A histidine stands at one end of this site on tRNA (adenine22-N1)-methyltransferase from Bacillota, where a helix passes a short loop between two strands. Further along, the helix presents lysines and then a largely nonpolar stretch of alanine and leucine. The binder is a nanobody. Every structure and outcome here comes from computation, with no affinity measured.

Target sequence: MIKLSNRLQALFEWCDGEVIADIGCDHGYISLKLAQEKGKKVYACDVAQGPLQRARTLFEKEEADICCLLMNGIVNLPDDVDQILIAGMGGQLMISILEDGKEKASHLQSMILSPHKDAPDLRKYLIDHHFRIVKERTIKEGNHFYPILYVMHGKQERSVLKDYYGYHMIEDEEYKQFVDHEYKKWKALELSVPASQFKEGEKRLKLLEQIRTKRSC

Starting nanobody: DVQLVESGGGLVQPGGSLRLSCAASGFTFGDAFMGWFRQAPGKEREFIGTIYSFDGFKWYAVSEKGRFTISRDNSKNTLYLQMNSLRPEDTAVYYCARADVDDSNDATLYWGQGTLVTVSS

Structure prediction before any mutation:
């Protein structure tokens, strides 16, 4: 049986659509588990033949009936897909995928997004384009903290604090570690970076102070 | 005891390149904030750039304009500064530094002894 990493397991657990497209599926591990353990109809998608062939080989070996699609982003997403999963990409690339495929995105019931960088830009884009972030969590894996966003259509009031550090965040131990890690990072930078070049850091520290103070009762 | 020992300084012609090293000990290098500074004769110490050893995050002073690159090798507890297209105004003593943030969130800088870089014809 395929054992998922902690990050991949968290993504798998949040996938609750009826027909799911795994965008940038790489090896296909989540696609396989979604089909076999949750009984979902799954499209495993990638822009590159190599990753997709690895996924196809896995599905043949495990006798899983999963459709592999060579496609760029979601522009050609099948009409029966109600949820997409995008992970392993930066937030700017995710924005480009959603913008290029906004007709397809408009028909989705939900999206599971896990950017490995630029999460604040992704959150801002989502709120500005008629999505709402229903819940988030943070997963630590190796030396990185990865957000996982559950996204639906709707309106959500913008908050600078939440754009940076999450909307409806599950405030577990990993999130506490992330916030503390970020605070120490910006604090150390404050000591080194000239004040004239540190306006972003001043903003970050003020936001992080709000989060850390509310947690300490 | 925190120890930072810079090396690799010397005389170089304008337009040349030089790689500085900073050997670190006495702390956990893999989650440290490390940085490079310089001080020209008669001037205040000037920020060059910083790297967070944990995730590799980097921040450079605007004045460097892409000529300098900070890197690290966590297996050797060593910080590097690659300097290219050197100019006479880059002549200075170059310092390695570590920023430490304690449990009370007080930040402290620890300094190395410095290594002299001279850029001259």
């Amino acid at each position: 049986m395929i054992k998922l990493s902690n990050r991949l397991q968290a993504l798998f657990e949040w996938c609750d659509g009826e027909v799911i497209a795994d965008i940038g599926c790489d090896h296909g591990y989540i696609s396989l588990k979604l089909a076999q353990e949750k009984g979902k109809k799954v499209y495993a998608c990638d822009v590159a033949q190599g990753p997709l062939q690895r996924a196809r080989t896995l599905f043949e070996k495990e006798e899983a009936d999963i459709c592999c699609l060579l496609m760029n982003g979601i522009v050609n997403l099948p009409d029966d897909v109600d949820q997409i999963l995008i992970a392993g990409m930066g937030g700017q690339l995710m924005i480009s995928i959603l913008e290029d495929g906004k007709e397809k995105a408009s028909h989705l019931q939900s999206m599971i997004l896990s950017p490995h960088k630029d999460a604040p830009d992704l959150r801002k884009y989502l709120i500005d384009h008629h999505f709402r972030i229903v819940k988030e969590r943070t997963i630590k894996e190796g030396n990185h903290f990865y957000p996982i966003l559950y996204v639906m259509h709707g309106k959500q009031e913008r908050s600078v604090l939440k754009d940076y550090y999450g909307y409806h965040m599950i405030e577990d131990e990993e999130y506490k570690q992330f916030v503390d890690h970020e605070y120490k990072k910006w604090k150390a930078l404050e000591l080194s970076v000239p004040a004239s070049q540190f306006k972003e850091g001043e903003k970050r520290l003020k936001l992080l102070e709000q989060i850390r103070t509310k947690r300490s009762c | 005891d925190v120890q930072l020992v810079e090396s690799g300084g010397g005389l170089v012609q304008p337009g040349g390149s030089l790689r500085l090293s900073c050997a670190a000990s006495g702390f956990t290098f893999g989650d440290a904030f490390m940085g490079w500074f310089r001080q020209a004769p008669g001037k205040e110490r000037e920020f060059i750039g910083t790297i967070y050893s944990f995730d590799g995050f980097k921040w450079y002073a605007v004045s460097e304009k892409g000529r300098f690159t900070i890197s690290r090798d966590n297996s050797k507890n060593t910080l590097y500064l690659q300097m290219n297209s050197l100019r006479p105004e880059d002549t200075a003593v170059y310092y390695c530094a570590r920023a430490d943030v304690d449990d009370s969130n007080d930040a402290t800088l620890y300094w190395g002894q410095g290594t002299l870089v001279t850029v001259s014809s």

The nanobody's CDR2 loop meets that histidine, target H181, while CDR1, CDR3 and several framework residues lie along the helix and the loop beyond it. Each step makes substitutions in the reference, meaning the best design so far, and is compared with it.

The first step is F57L/A99E. In CDR2, F57 rests on target K185 and L189, while A99 in CDR3 only grazes target A188, L191 and S192. Against the reference, the pair is predicted to make a poorer binder and is dropped. No reliable pose emerges. A charge beside the nonpolar stretch may be costly, but so may the loss of the ring.

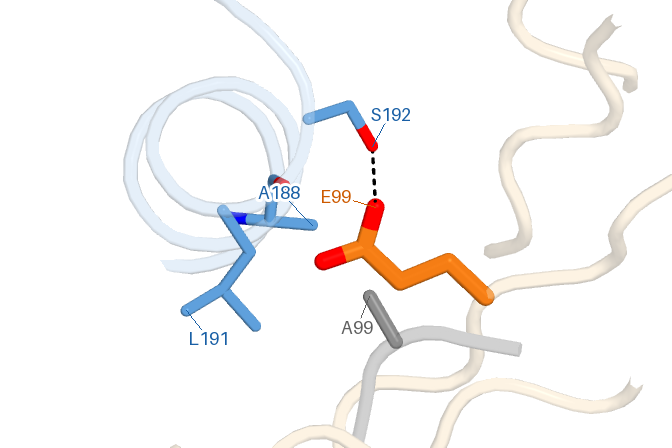
A99E beside target A188, L191 and S192, with the old side chain gray, the new one orange and target residues blue. Only one of the repeated predictions is pictured each time, with dashes for its possible hydrogen bonds; the text follows the consensus of the predictions, so the two can differ.

Next comes F33L/A107I. F33 in CDR1 lies against target K185, A188 and L189, and A107 in CDR3 touches target L191. As a result of these substitutions, predicted affinity decreases, and the reference stays. The variant cannot be placed with confidence, so contacts do not explain the loss.

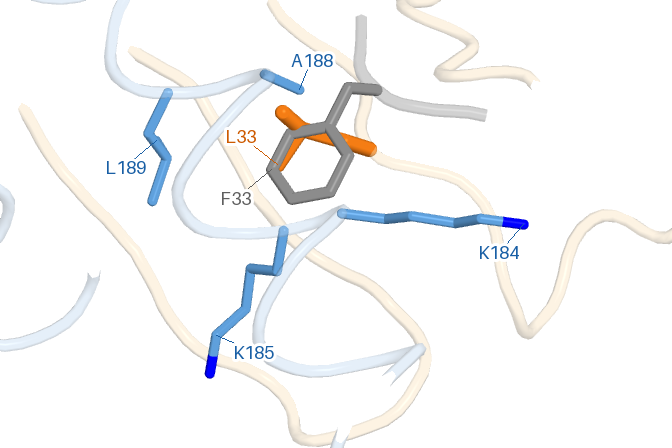
F33L with target K184, K185, A188 and L189.

D55T/A99I changes two residues at the margins of contact: D55 in CDR2 brushes target H181 and K185, and A99 sits near target A188, L191 and S192. For this variant, modelled binding deteriorates, and it is set aside. It removes a charge and adds bulk at once, and the effects cannot be separated, nor is there a trustworthy pose to inspect.

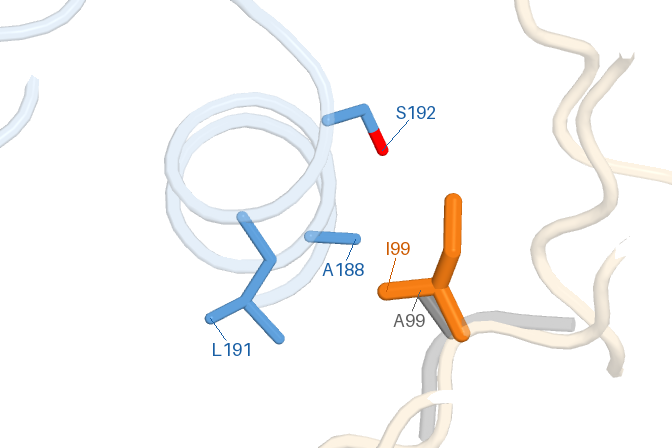
A99I with target A188, L191 and S192.

F54H/F57Y makes two CDR2 rings more polar. F54 lies against target N143 and H181, and F57 against target K185 and L189. Compared with the reference, the variant's predicted binding is judged worse, so both phenylalanines remain. Its pose is uncertain. One or both positions may prefer a purely nonpolar ring, which sheds water more easily.

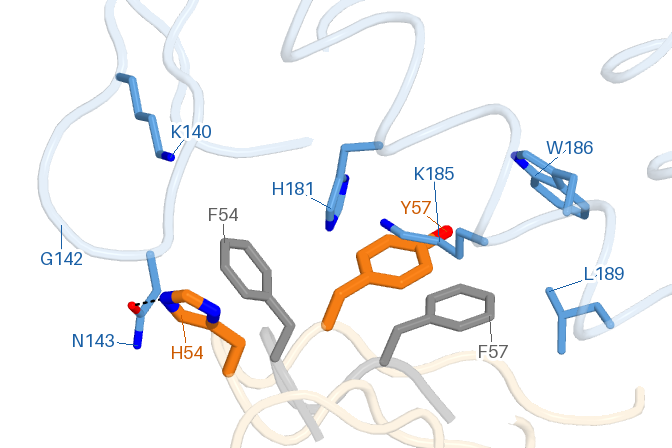
F54H/F57Y among target residues including N143, H181, K185 and L189.

D55E/A107F lengthens the acid near target H181 and K185 and puts a ring where alanine meets target L191. Here computed binding suffers, and the starting design remains the reference. No dependable pose is available. Crowding at either position is possible, though only as a guess.

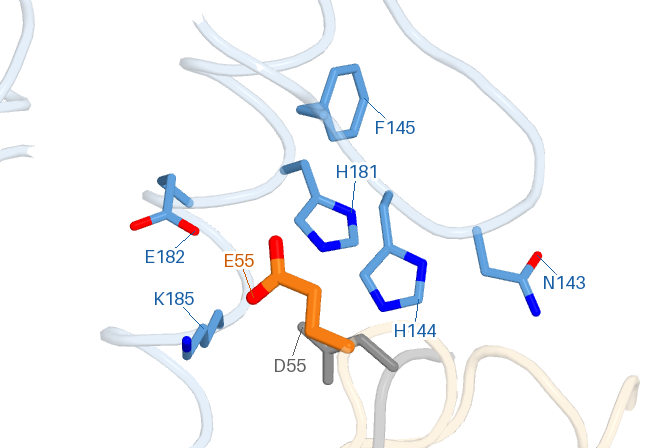
D55E, laid onto the earlier design's pose, near target N143, H144, H181, E182 and K185.

N105G removes a CDR3 side chain that leans on target Y183. Against the reference, it is predicted to make a better binder, and it is carried forward. G105 only skims target Y183 and K187, but binder D103 gains a backbone hydrogen bond with target R212, and F33 trades target L189 for K184. Glycine allows backbone angles that other residues resist, so it may let CDR3 settle more comfortably. The benefit of a substitution can appear at its neighbours.

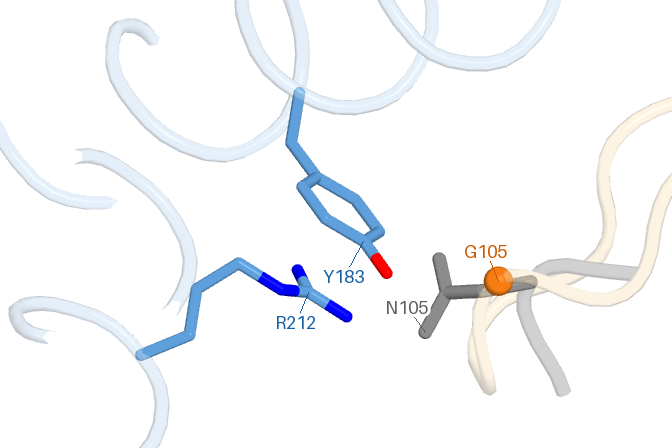
N105G with target Y183 and R212.

F57K puts a positive charge in place of the ring lying on target K185 and L189. As a result, predicted affinity decreases, and F57 is retained. The pose shifts: K57 forms a salt bridge with target D118 but also approaches the like charge of target R204. Binder D31 and F54 pick up target H144, while F33 loses target K184 and A188 and F47 loses target S192. The new salt bridge apparently does not repay the disturbed packing along the helix.

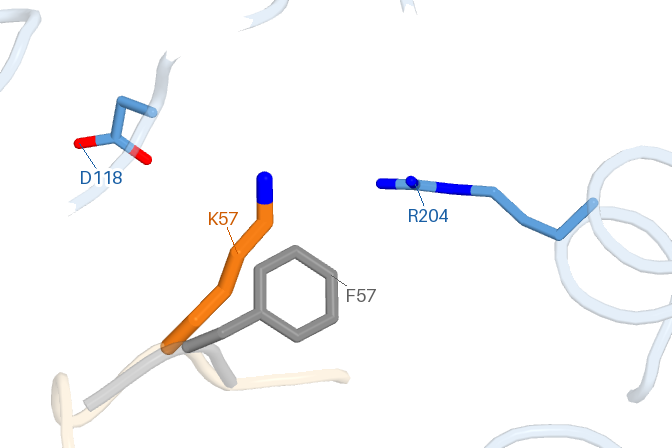
F57K with target D118 and R204, the old binder laid onto the new pose.

D55R/F57W enlarges two CDR2 residues. In the reference, D55 lightly touches target N143, H144 and K185, and F57 covers target K185 and L189. For this variant, binding is expected to deteriorate sharply, and neither substitution is kept. There is no convincing pose. Arginine could be repelled by target K185, or tryptophan could be too large.

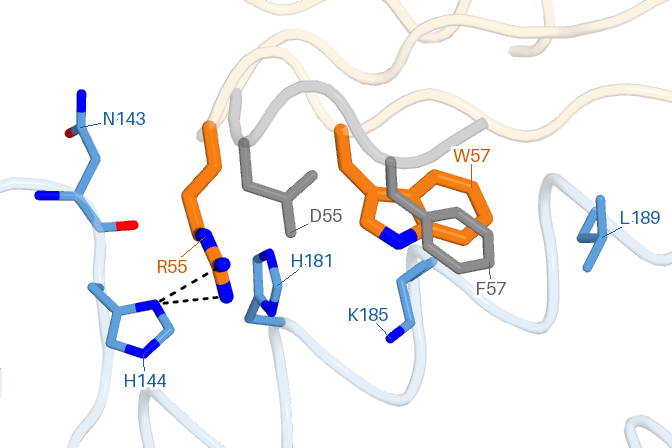
D55R/F57W with target N143, H144, H181, K185 and L189.

F54Y/L109S acts at opposite ends of the site. F54 contacts target N143 and H181, with a backbone hydrogen bond to the former, and L109 in CDR3 rests on target L191. The variant's modelled binding is judged worse than that of the reference, which stands. Y54 keeps the packing but lacks the hydrogen bond, and S109 finds no steady partner. Binder A99 also loses target A188, and F33 and V101 lose target K184. Either substitution could account for this loosening.

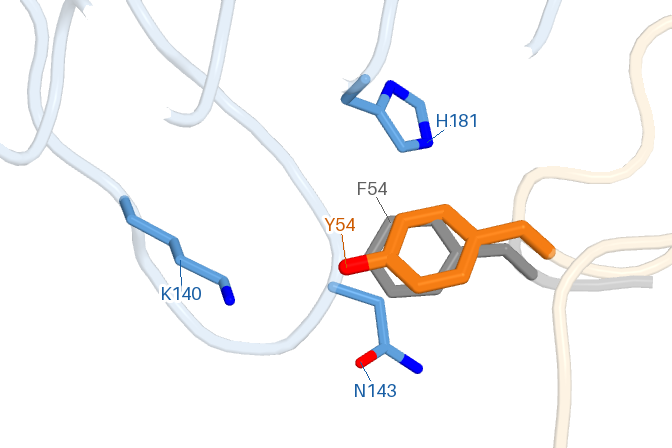
F54Y with target K140, N143 and H181.

A99I now comes alone, enlarging an alanine that in this reference touches target A188. Here predicted binding improves, and the variant becomes the reference. I99 has the same partner, while framework F47 loses target P194. A larger nonpolar side chain plausibly fills the space over the small target alanine more fully. The earlier loss with D55T/A99I may therefore reflect D55T, or the absence of G105 at that stage.

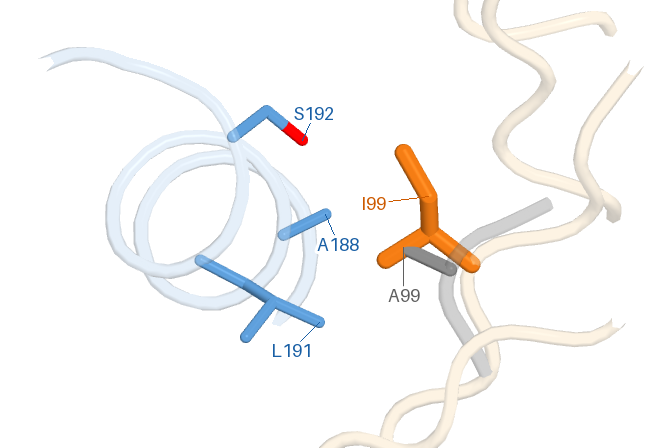
A99I beside target A188, L191 and S192.

F54D swaps in an acid for a ring that now lies against target N143, F145 and H181. Against the reference, it is predicted to leave a poorer binder and is discarded. D54 still touches target N143 and hydrogen bonds to target H181, but the contact with target F145 and the backbone hydrogen bond to N143 are gone. Binder D55 also comes near the like charge of target E182. A polar bond seems an inadequate replacement for the ring's broad surface.

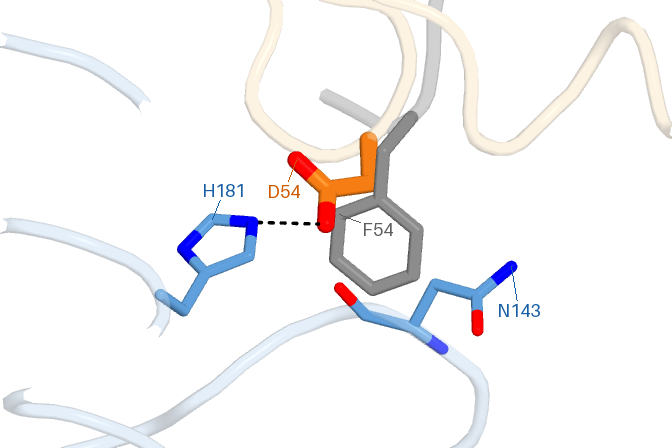
F54D with target N143 and H181, the old binder laid onto the new pose.

D55H replaces an aspartate that, in the current reference, forms a salt bridge with target K185. As a result, computed affinity decreases greatly, and D55 stays. H55 lies against target N143 and H144 instead, and binder A107 loses target L191. The missing charge pair is the likely cause. Every variant that removes this negative charge fares worse, although only this one changes nothing else.

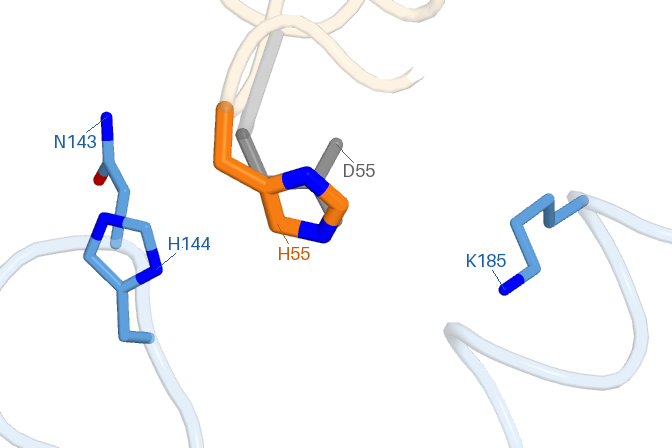
D55H with target N143, H144 and K185.

F33S/I99V shrinks two residues facing the middle of the helix. F33 touches target K184, K185 and A188, and I99 shares that alanine. For this variant, modelled binding improves, and both substitutions enter the reference. S33 hardly reaches target A188, while V99 still rests on it. Binder T50 takes over the contact with target L189 from F57, and D55 comes close to target E182. These contacts do not readily explain the gain, though removing the ring may give its neighbours room to seat better.

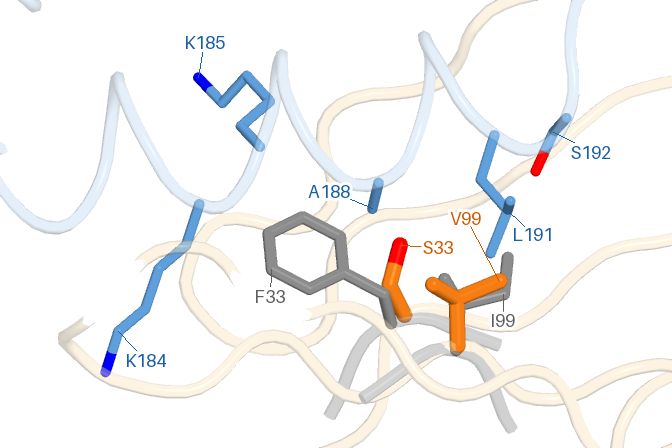
F33S/I99V with target K184, K185, A188, L191 and S192.

F54S removes a ring that here spans target K140, N143, F145 and H181. Set beside the reference, the variant's predicted binding is judged worse, so F54 is kept. S54 is left with a hydrogen bond to target H181, and binder Y52 loses one to the same histidine. As with aspartate, a small polar group appears unable to bridge the target's loop and helix as phenylalanine does.

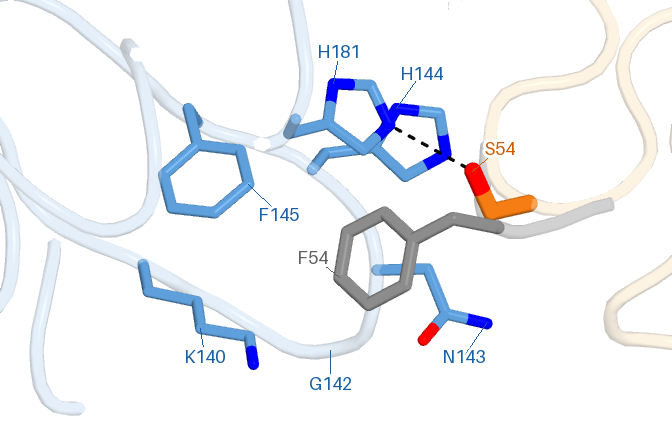
F54S among target residues including K140, N143, F145 and H181.

S33V puts a branched nonpolar side chain where serine just brushes target A188. Here computed binding suffers, and S33 remains. V33 does pack against the alanine, but binder D103 loses its salt bridge with target K184. The added bulk may disturb CDR3, buying a local contact at the price of a more useful one.

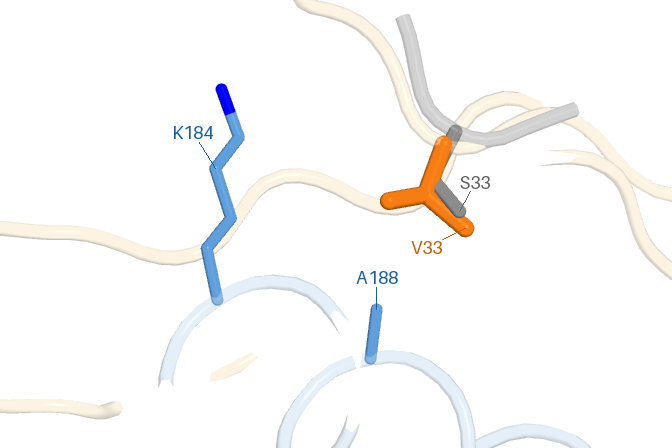
S33V with target K184 and A188.

V99I adds a carbon back to the side chain resting on target A188. Against the reference, it is predicted to leave binding about unchanged, and V99 stays. I99 touches the same alanine, so either branched residue seems to fit. This also clarifies F33S/I99V: since the choice at position 99 makes little difference, the gain there probably belongs to F33S.

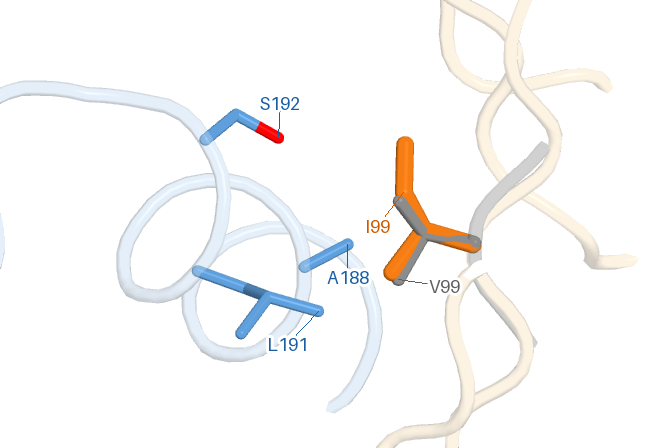
V99I with target A188, L191 and S192.

Y52N replaces a CDR2 tyrosine that hydrogen bonds to both the side chain and the backbone of target H181, while lying against that histidine and target K184 and K185. As a result, predicted affinity falls steeply, and Y52 is retained. No credible pose remains. Asparagine can form hydrogen bonds too, but it probably lacks both the reach and the flat packing surface needed here.

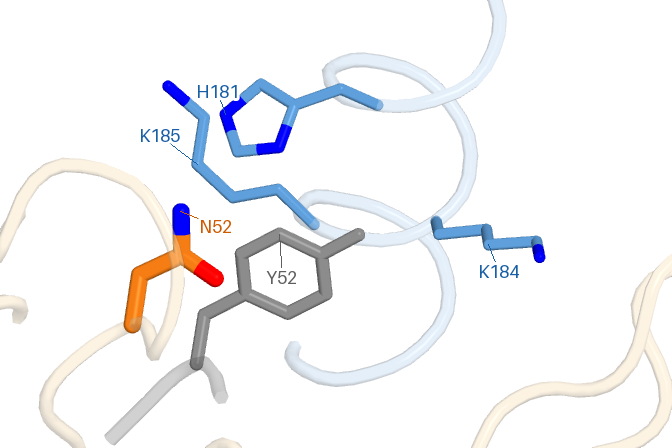
Y52N with target H181, K184 and K185.

The best design overall is the start with F33S/A99V/N105G. It is predicted to bind far better than the starting nanobody, and its interface is modelled with moderate confidence.

Final nanobody: DVQLVESGGGLVQPGGSLRLSCAASGFTFGDASMGWFRQAPGKEREFIGTIYSFDGFKWYAVSEKGRFTISRDNSKNTLYLQMNSLRPEDTAVYYCARVDVDDSGDATLYWGQGTLVTVSS

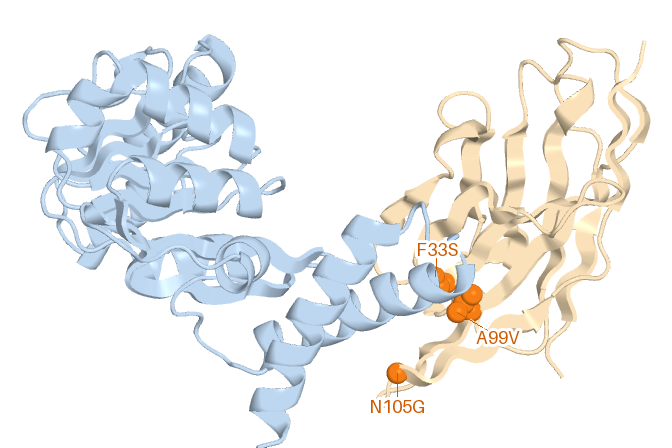
The whole final complex, with the target pale blue, the binder pale orange and side chains that differ from the start as orange spheres.

The predictions favor a binder that holds target H181 with aromatic CDR2 residues: tyrosine at 52 for hydrogen bonding and packing, and phenylalanine at 54 to reach across to target N143 and F145. At target K185 they favor aspartate at 55 for the charge and phenylalanine at 57 for packing. Along the helix they favor nonpolar cover, with valine or isoleucine at 99 over target A188. Binder V101, W59, T50, A107, F37 and F47 continue that cover, though none is tested alone.

They also favor small residues in supporting positions, serine at 33 and glycine at 105, which appear to let binder D103 reach target K184 and R212. The changes to avoid are small polar replacements for the rings at 52 and 54, lysine at 57, loss of the acid at 55 and nonpolar bulk at 33.